# Side-chain changes in a minibinder for glucose-6-phosphate isomerase

The starting design was an 81-residue minibinder set against a glucose-6-phosphate isomerase from the Terrabacteria group. All structures and binding outcomes here were computed, and none came from an assay.

Target sequence: MTDARVDEIRASDLRGLVADPRALDALVAHGDPVVYRVVTAPGGLADGVGLAVTTIERGSVGDELFMTRGHVHRDASAETYVCTEGVGGLLLSDGARAEWIELRPGDVASIPGGRAHRTVNVGRERFSFLAVFELGAGNDYETVAKRGMGARVLRSGDGYRVVDTGHAGRATG

Starting design: DVEIEPRDEGAILIRFPFPLTGLDEEELALLADAARAIKRILQSREKDDDLADEEVEREIERVVRDFERRLRRHRRRRRRR

In silico complex, binder last:
């Protein structure tokens, strides 16, 4: 690769993933805004290490805060996220249950292989994180699309709450 | 003052006492080296049932402290330019 790859994910790309499809339709009709961008370094780093920066804009689809589509690495490889801007967090899931990990600048999350993961912007500005991963690992978006993450992250007052979609919801601390 | 918090679903949360922002190419390489080392430690734990959790955590702490030291040294050199 000779240039950084930029992938823009717009509201319309979240179809089938959000809690409120009518709110999504309205958002798409109102400009189909960018929800997040992923900038992947060309060729990564030496030795097959991939490097990408994801920036999630501030916003929501209805009450559901802007989020990545969510995926599992096909080869169950581990991945590392470094929060560089804003406040966000990480949902980790086996499909039925999810754990939430809030991230602020200076926080690093090392994510084990075989977990579905999704990041969410819960702050008042854009949320950015650096991902260090295995090049060629491949991403499985279909598993999350079919099963969900087991939780959703919703705006609540001046903050947010994490709602369990398989059990009673829980607030984040 | 780096804090390391193992999480229920197997993630490791590492809290640096300073923001990891404005990383240049040398700092990104340092981070990638640390991430690869942590990945190897975690993969070894998954393959070797005899590795104690405390030993895994200690090894991760060692990697993180080395990364922090190298990052701070690099930033001091950068400020002098």
């Amino acid at each position: 690769m000779t240039d950084a790859r930029v992938d823009e994910i717009r509201a319309s790309d979240l179809r089938g993933l959000v809690a409120d499809p009518r709110a999504l339709d309205a958002l798409v009709a109102h400009g189909d805004p960018v929800v997040y961008r992923v900038v992947t370094a060309p060729g990564g780093l030496a030795d097959g290490v991939g490097l990408a920066v994801t920036t999630i804009e501030r916003g929501s689809v209805g009450d559901e805060l802007f989020m990545t589509r969510g995926h599992v690495h096909r080869d169950a490889s581990a991945e590392t996220y470094v929060c560089t801007e804003g406040v966000g967090g990480l949902l980790l899931s086996d499909g039925a249950r999810a754990e939430w990990i809030e991230l602020r600048p200076g926080d690093v999350a090392s994510i084990p292989g075989g977990r579905a993961h999704r990041t969410v912007n819960v702050g008042r500005e854009r949320f950015s994180f650096l991902a260090v991963f295995e090049l060629g690992a491949g991403n499985d978006y279909e598993t999350v699309a079919k099963r969900g993450m087991g939780a959703r992250v919703l705006r609540s007052g001046d903050g947010y709450r994490v709602v369990d979609t398989g059990h009673a919801g829980r607030a984040t601390g | 003052d780096v804090e390391i918090e193992p999480r229920d679903e197997g993630a490791i949360l590492i809290r640096f006492p300073f923001p990891l922002t404005g990383l240049d190419e040398e700092e990104l390489a340092l981070l990638a080296d640390a991430a690869r080392a942590i990945k190897r430690i975690l993969q070894s734990r998954e393959k070797d049932d005899d590795l104690a959790d405390e030993e895994v955590e200690r090894e991760i702490e060692r990697v993180v402290r080395d990364f922090e030291r190298r990052l701070r040294r690099h930033r001091r050199r950068r400020r002098r330019r």

The binder's second strand and the following loop paired with the target's backbone at S110, V108 and G106. Its first helix laid L28, L31, A32 and A35 on a largely nonpolar target surface that included L45, L51, V82, L130 and V132. Salt bridges joined binder R7 to target E99 and binder K39 to target E134. Each candidate was made from the running best and compared with it.

## P19→V

The model predicted impaired binding for P19→V. This loop proline had rested against target P105, which valine only grazed. The proline ring may have held the loop in a suitable shape.

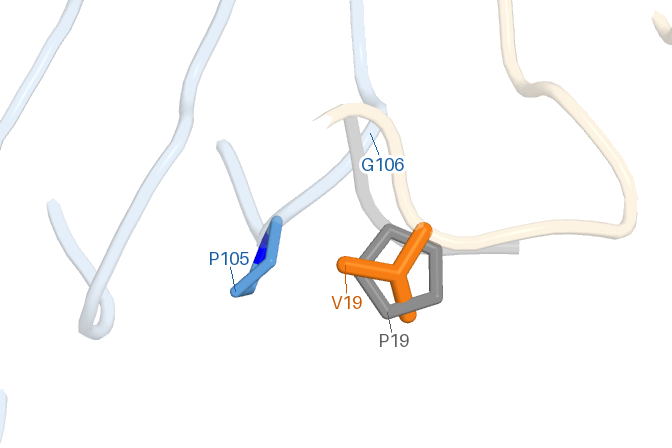
P19→V near target P105 and G106, with the old side chain gray, the new one orange and target residues blue, as in all close-ups. In every panel, a dashed line is a polar contact in that particular model; the description keeps to bonds found in a majority of the models.

## E46→D

With E46→D applied, predicted binding was maintained. The glutamate, in the first helix, had only brushed target P112 and G113, so little was presumably lost when the shorter aspartate made no steady contact.

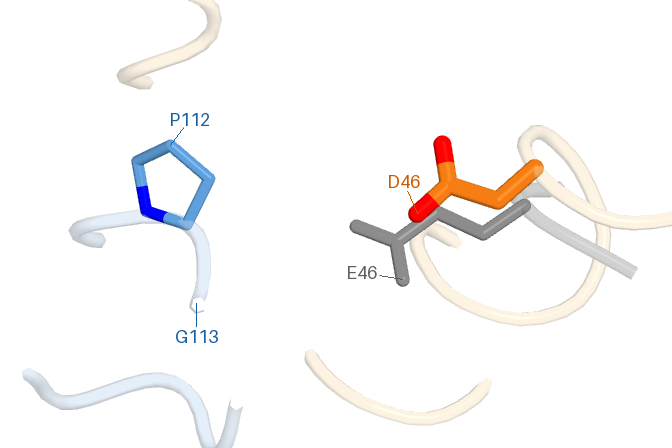
E46→D near target P112 and G113.

## L13→N and F16→I

The computed effect of L13→N with F16→I was neutral. In the second strand, asparagine loosened leucine's packing on target I101. In the following loop, isoleucine kept the backbone hydrogen bond and packing with target G106 but lost target V108.

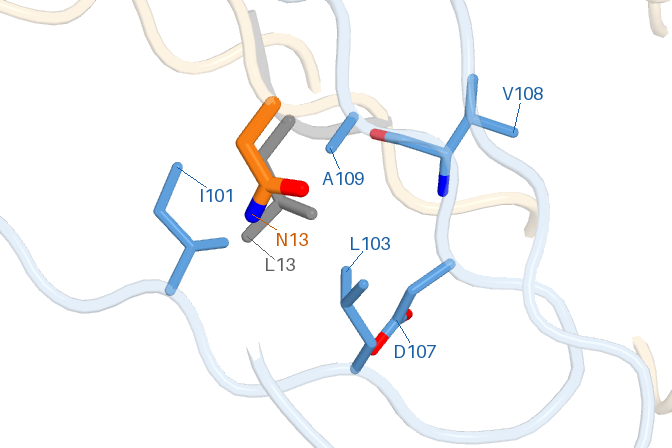
L13→N near target I101, L103, D107, V108 and A109.

## F16→N and I38→Y

The model predicted greatly impaired binding for F16→N with I38→Y, and could not place the binder reliably. Polar asparagine replaced a ring that had covered target G106 and V108, while bulky tyrosine replaced a helix residue that had skimmed target S110. Either could have been responsible.

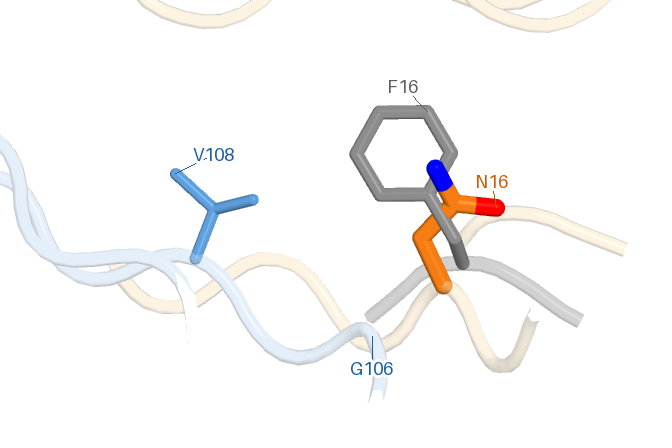
F16→N near target G106 and V108.

## I14→L

With I14→L applied, predicted binding was reduced. Both residues packed on target V108 and paired with its backbone, although binder R15 no longer packed on target D107. Isoleucine's branching near the backbone favors strands and may have supported this one better.

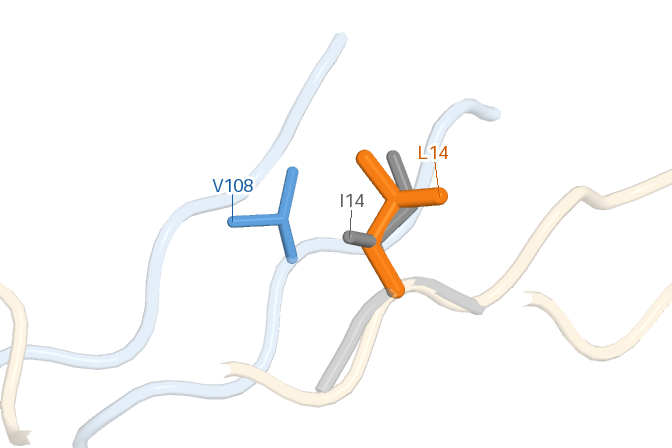
I14→L beside target V108.

## L20→S and L31→F

The computed effect of L20→S with L31→F was a reduction in binding, and the pose became uncertain. Loop residue L20 had lain on target V82, and helix residue L31 on target V82, L130 and V132. Serine may have removed nonpolar cover, or phenylalanine may have crowded the patch.

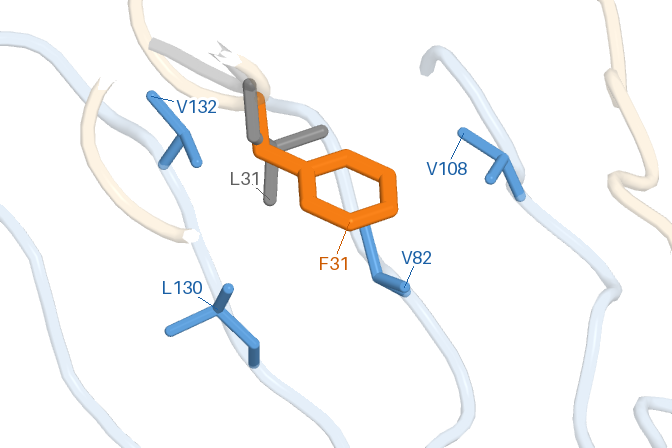
L31→F, laid onto the earlier design's pose, near target V82, V108, L130 and V132.

## L42→V

The model predicted greatly improved binding for L42→V, which became the running best. In the first helix, leucine had grazed target S110, and valine grazed target A78 and S110. Larger differences lay elsewhere: binder R36 gained packing on target L45, and binder K39 on target V132 and F133, while binder L20, T21 and A35 lost some. The smaller side chain may have let the helix settle differently.

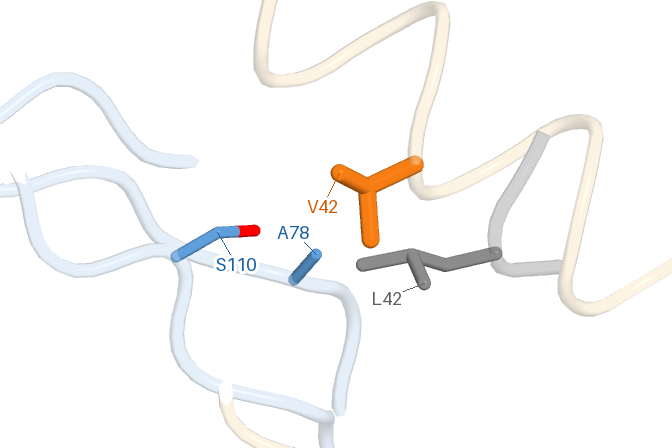
L42→V near target A78 and S110.

## A29→R

With A29→R applied, predicted binding was sharply reduced. Neither residue at this helix position touched the target steadily. Farther along, binder R40 lost its salt bridge to target E134 and its hydrogen bond to the backbone of target D47, but the contacts did not reveal why.

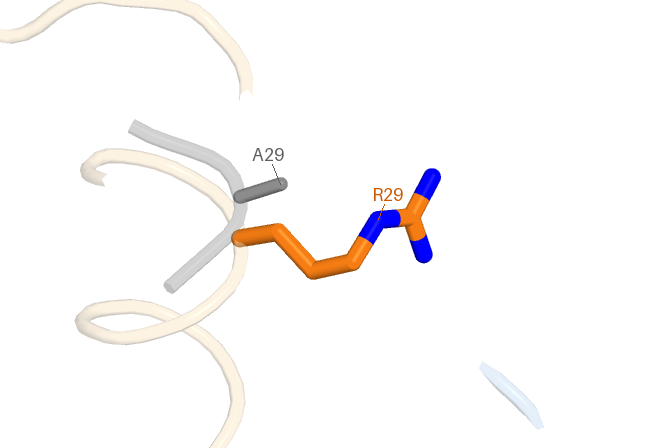
A29→R, with no target residue close enough to be drawn.

## A11→M and E46→Y

The computed effect of A11→M with E46→Y was neutral. Both turned glancing contacts into packing: methionine, in the second strand, reached target L90, L92, E99 and I101, and tyrosine met target A78 and P112. Binder E9 lost its backbone hydrogen bond to target R115, possibly offsetting any gain.

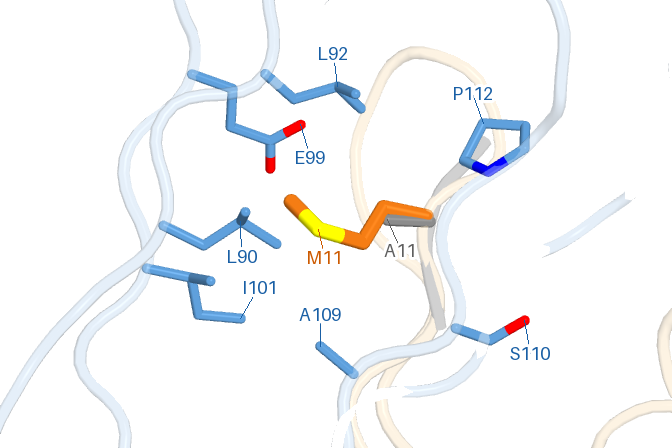
A11→M near target L90, L92, E99, I101, A109, S110 and P112.

## F16→Q and L31→W

The model predicted impaired binding for F16→Q with L31→W. Glutamine still touched target G106 but lost the backbone bond to it and the packing on target V108. Tryptophan kept target V82 and exchanged target L130 for V108. Polarity in the loop, bulk in the helix, or both may have been costly.

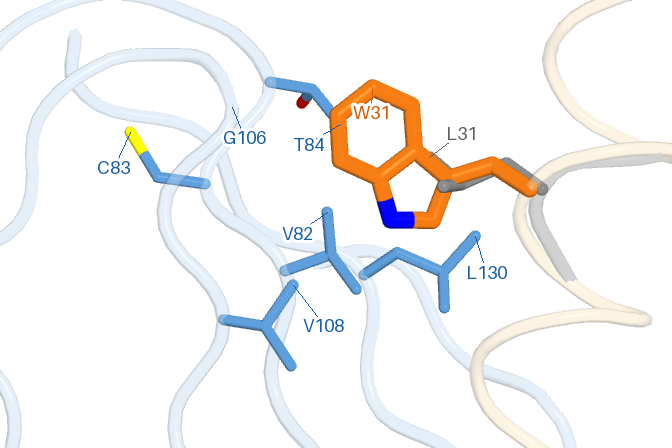
L31→W near target V82, C83, T84, G106, V108 and L130.

## D8→P and F16→L

With D8→P and F16→L applied, predicted binding was enhanced, and this candidate became the running best. Proline packed on target E99, which the loop aspartate had only brushed. Leucine preserved phenylalanine's contacts with target G106 and V108, and binder A35 regained target T80. Removing an acid near a glutamate, stiffening the loop or trimming position 16 could each have helped, but neither change was tested alone.

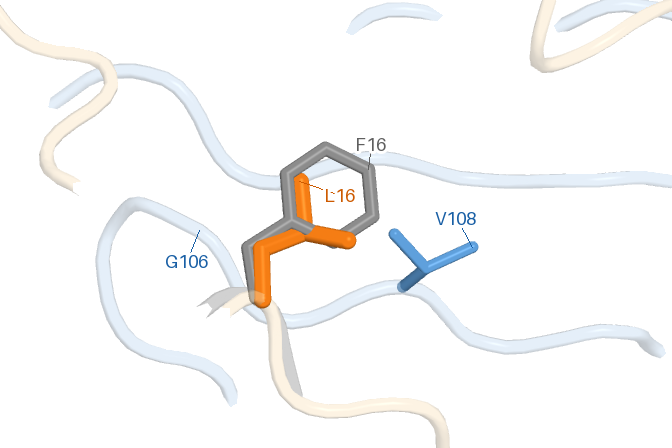
F16→L near target G106 and V108.

## I12→G and K39→V

The computed effect of I12→G with K39→V was a large reduction in binding, with no dependable pose. Binder I12 had paired with the backbone of target S110, and flexible glycine tends to weaken strands. Binder K39 had stretched from the helix across target A78, V132 and F133 and formed a salt bridge with target E134, a role that short, uncharged valine could not fill. The two effects were not separated.

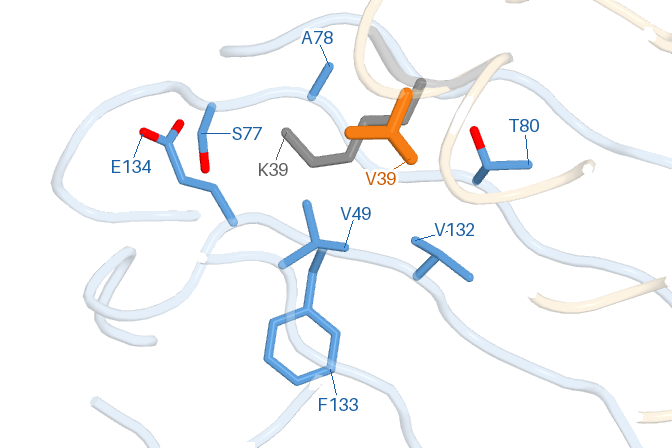
K39→V near target V49, S77, A78, T80, V132, F133 and E134.

## R7→F and R80→A

The model predicted essentially unaltered binding for R7→F with R80→A. In the first strand, phenylalanine kept arginine's packing on target E99 and I101 without the salt bridge, suggesting that the charge was dispensable. Binder position 80, in the second helix, had no steady contact either way.

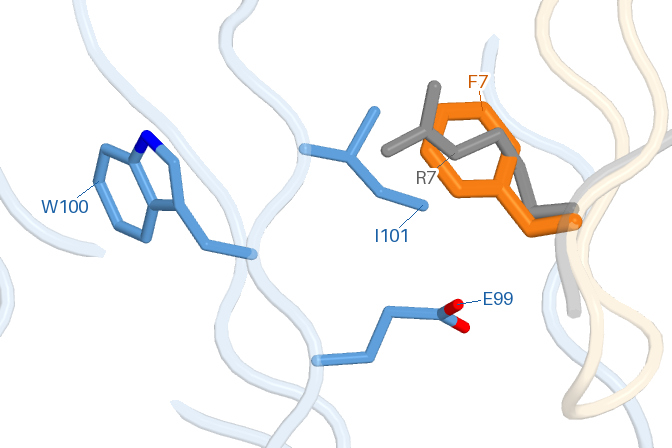
R7→F near target E99, W100 and I101.

## G22→N

With G22→N applied, predicted binding was maintained. Neither loop residue engaged the target steadily, and asparagine can often adopt the backbone shapes that glycine permits.

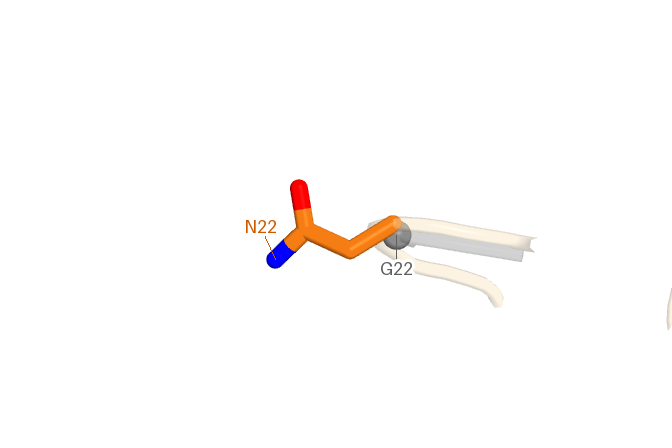
G22→N, with no target residue close enough to be drawn.

## I14→E and A35→H

The computed effect of I14→E with A35→H was a large reduction in binding, and no reliable placement emerged. Glutamate put a charge where the strand had packed on nonpolar target V108. Histidine added a ring where the helix alanine had sat close against target T80 and V132. Either mismatch might have been enough.

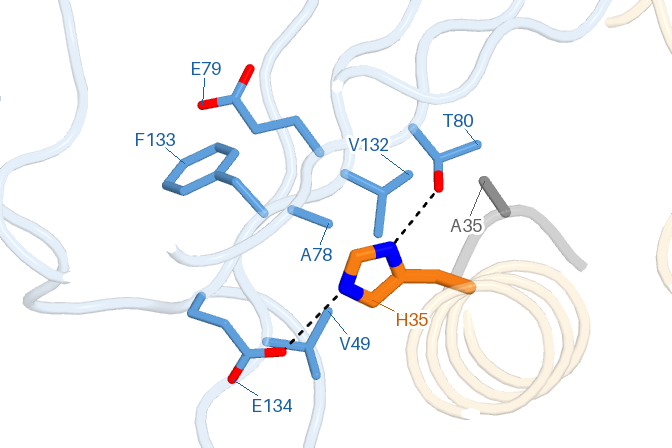
A35→H near target V49, A78, E79, T80, V132, F133 and E134.

## G10→K

The model predicted essentially unaltered binding for G10→K. At the start of the second strand, lysine packed on target P112, which glycine had only skimmed. Neither this nor new hydrogen bonds from binder R7 and E46 to the target's backbone brought a clear benefit.

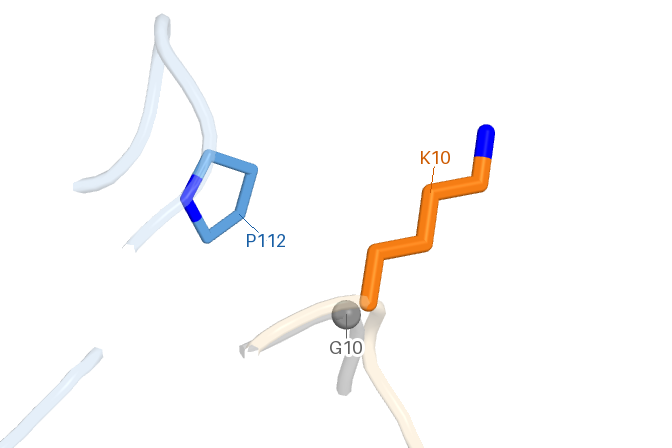
G10→K beside target P112.

## L16→Y

With L16→Y applied, predicted binding was sharply reduced. Tyrosine merely brushed target G106 and D107, losing leucine's backbone bond to target G106 and its packing on target G106 and V108. Since phenylalanine had made those contacts, the added hydroxyl seemed a likelier cause than the ring.

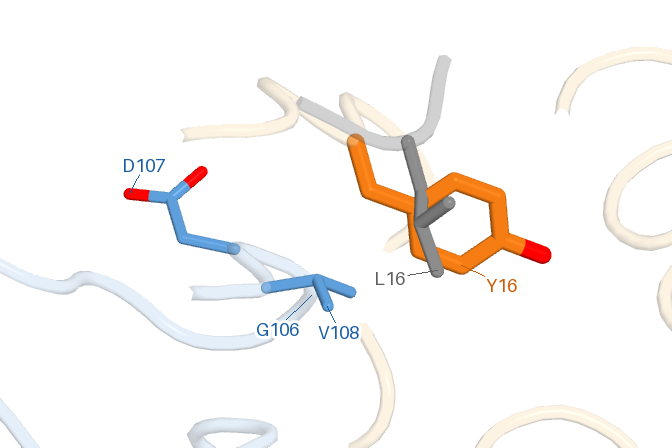
L16→Y near target G106, D107 and V108.

## The resulting design

The best design overall carried D8→P, F16→L and L42→V. It was predicted to bind far better than the start, and its interface was modelled with confidence.

Final design: DVEIEPRPEGAILIRLPFPLTGLDEEELALLADAARAIKRIVQSREKDDDLADEEVEREIERVVRDFERRLRRHRRRRRRR

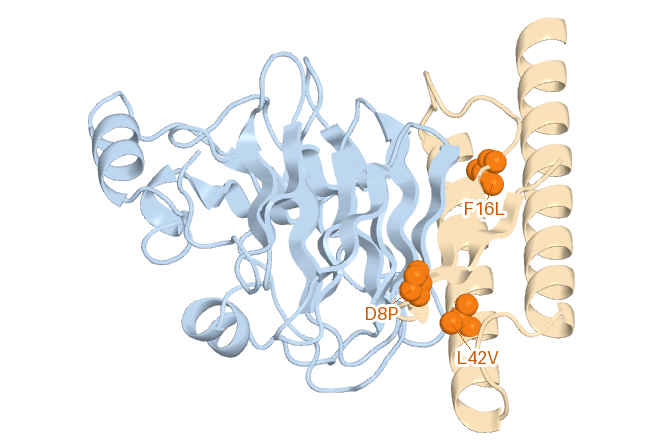
The whole final complex, with the target pale blue, the binder pale orange and side chains that differ from the start as orange spheres.

## What the target wants from a binder

The predictions favored backbone pairing from binder positions 12, 14 and 16 to target S110, V108 and G106. Isoleucine was preferred to leucine at 14, and position 16 suited a nonpolar side chain, with leucine in the best design. Proline was favored over valine at 19.

Along the binder's first helix, they favored valine over leucine at 42. The best design also kept L31 on target V82 and L130, a small A35 against target T80 and V132, and long, positive K39 and R40 at target E134. Support for keeping positions 12, 31, 35 and 39, and for proline at 8, came only from paired changes.

The clearest changes to avoid were tyrosine at binder position 16 and arginine at 29. Candidates with polar residues at 14 or 16, or rings at 31 or 35, also fared worse, though each carried a second change. Extra packing from positions 10, 11 and 46 brought no predicted gain.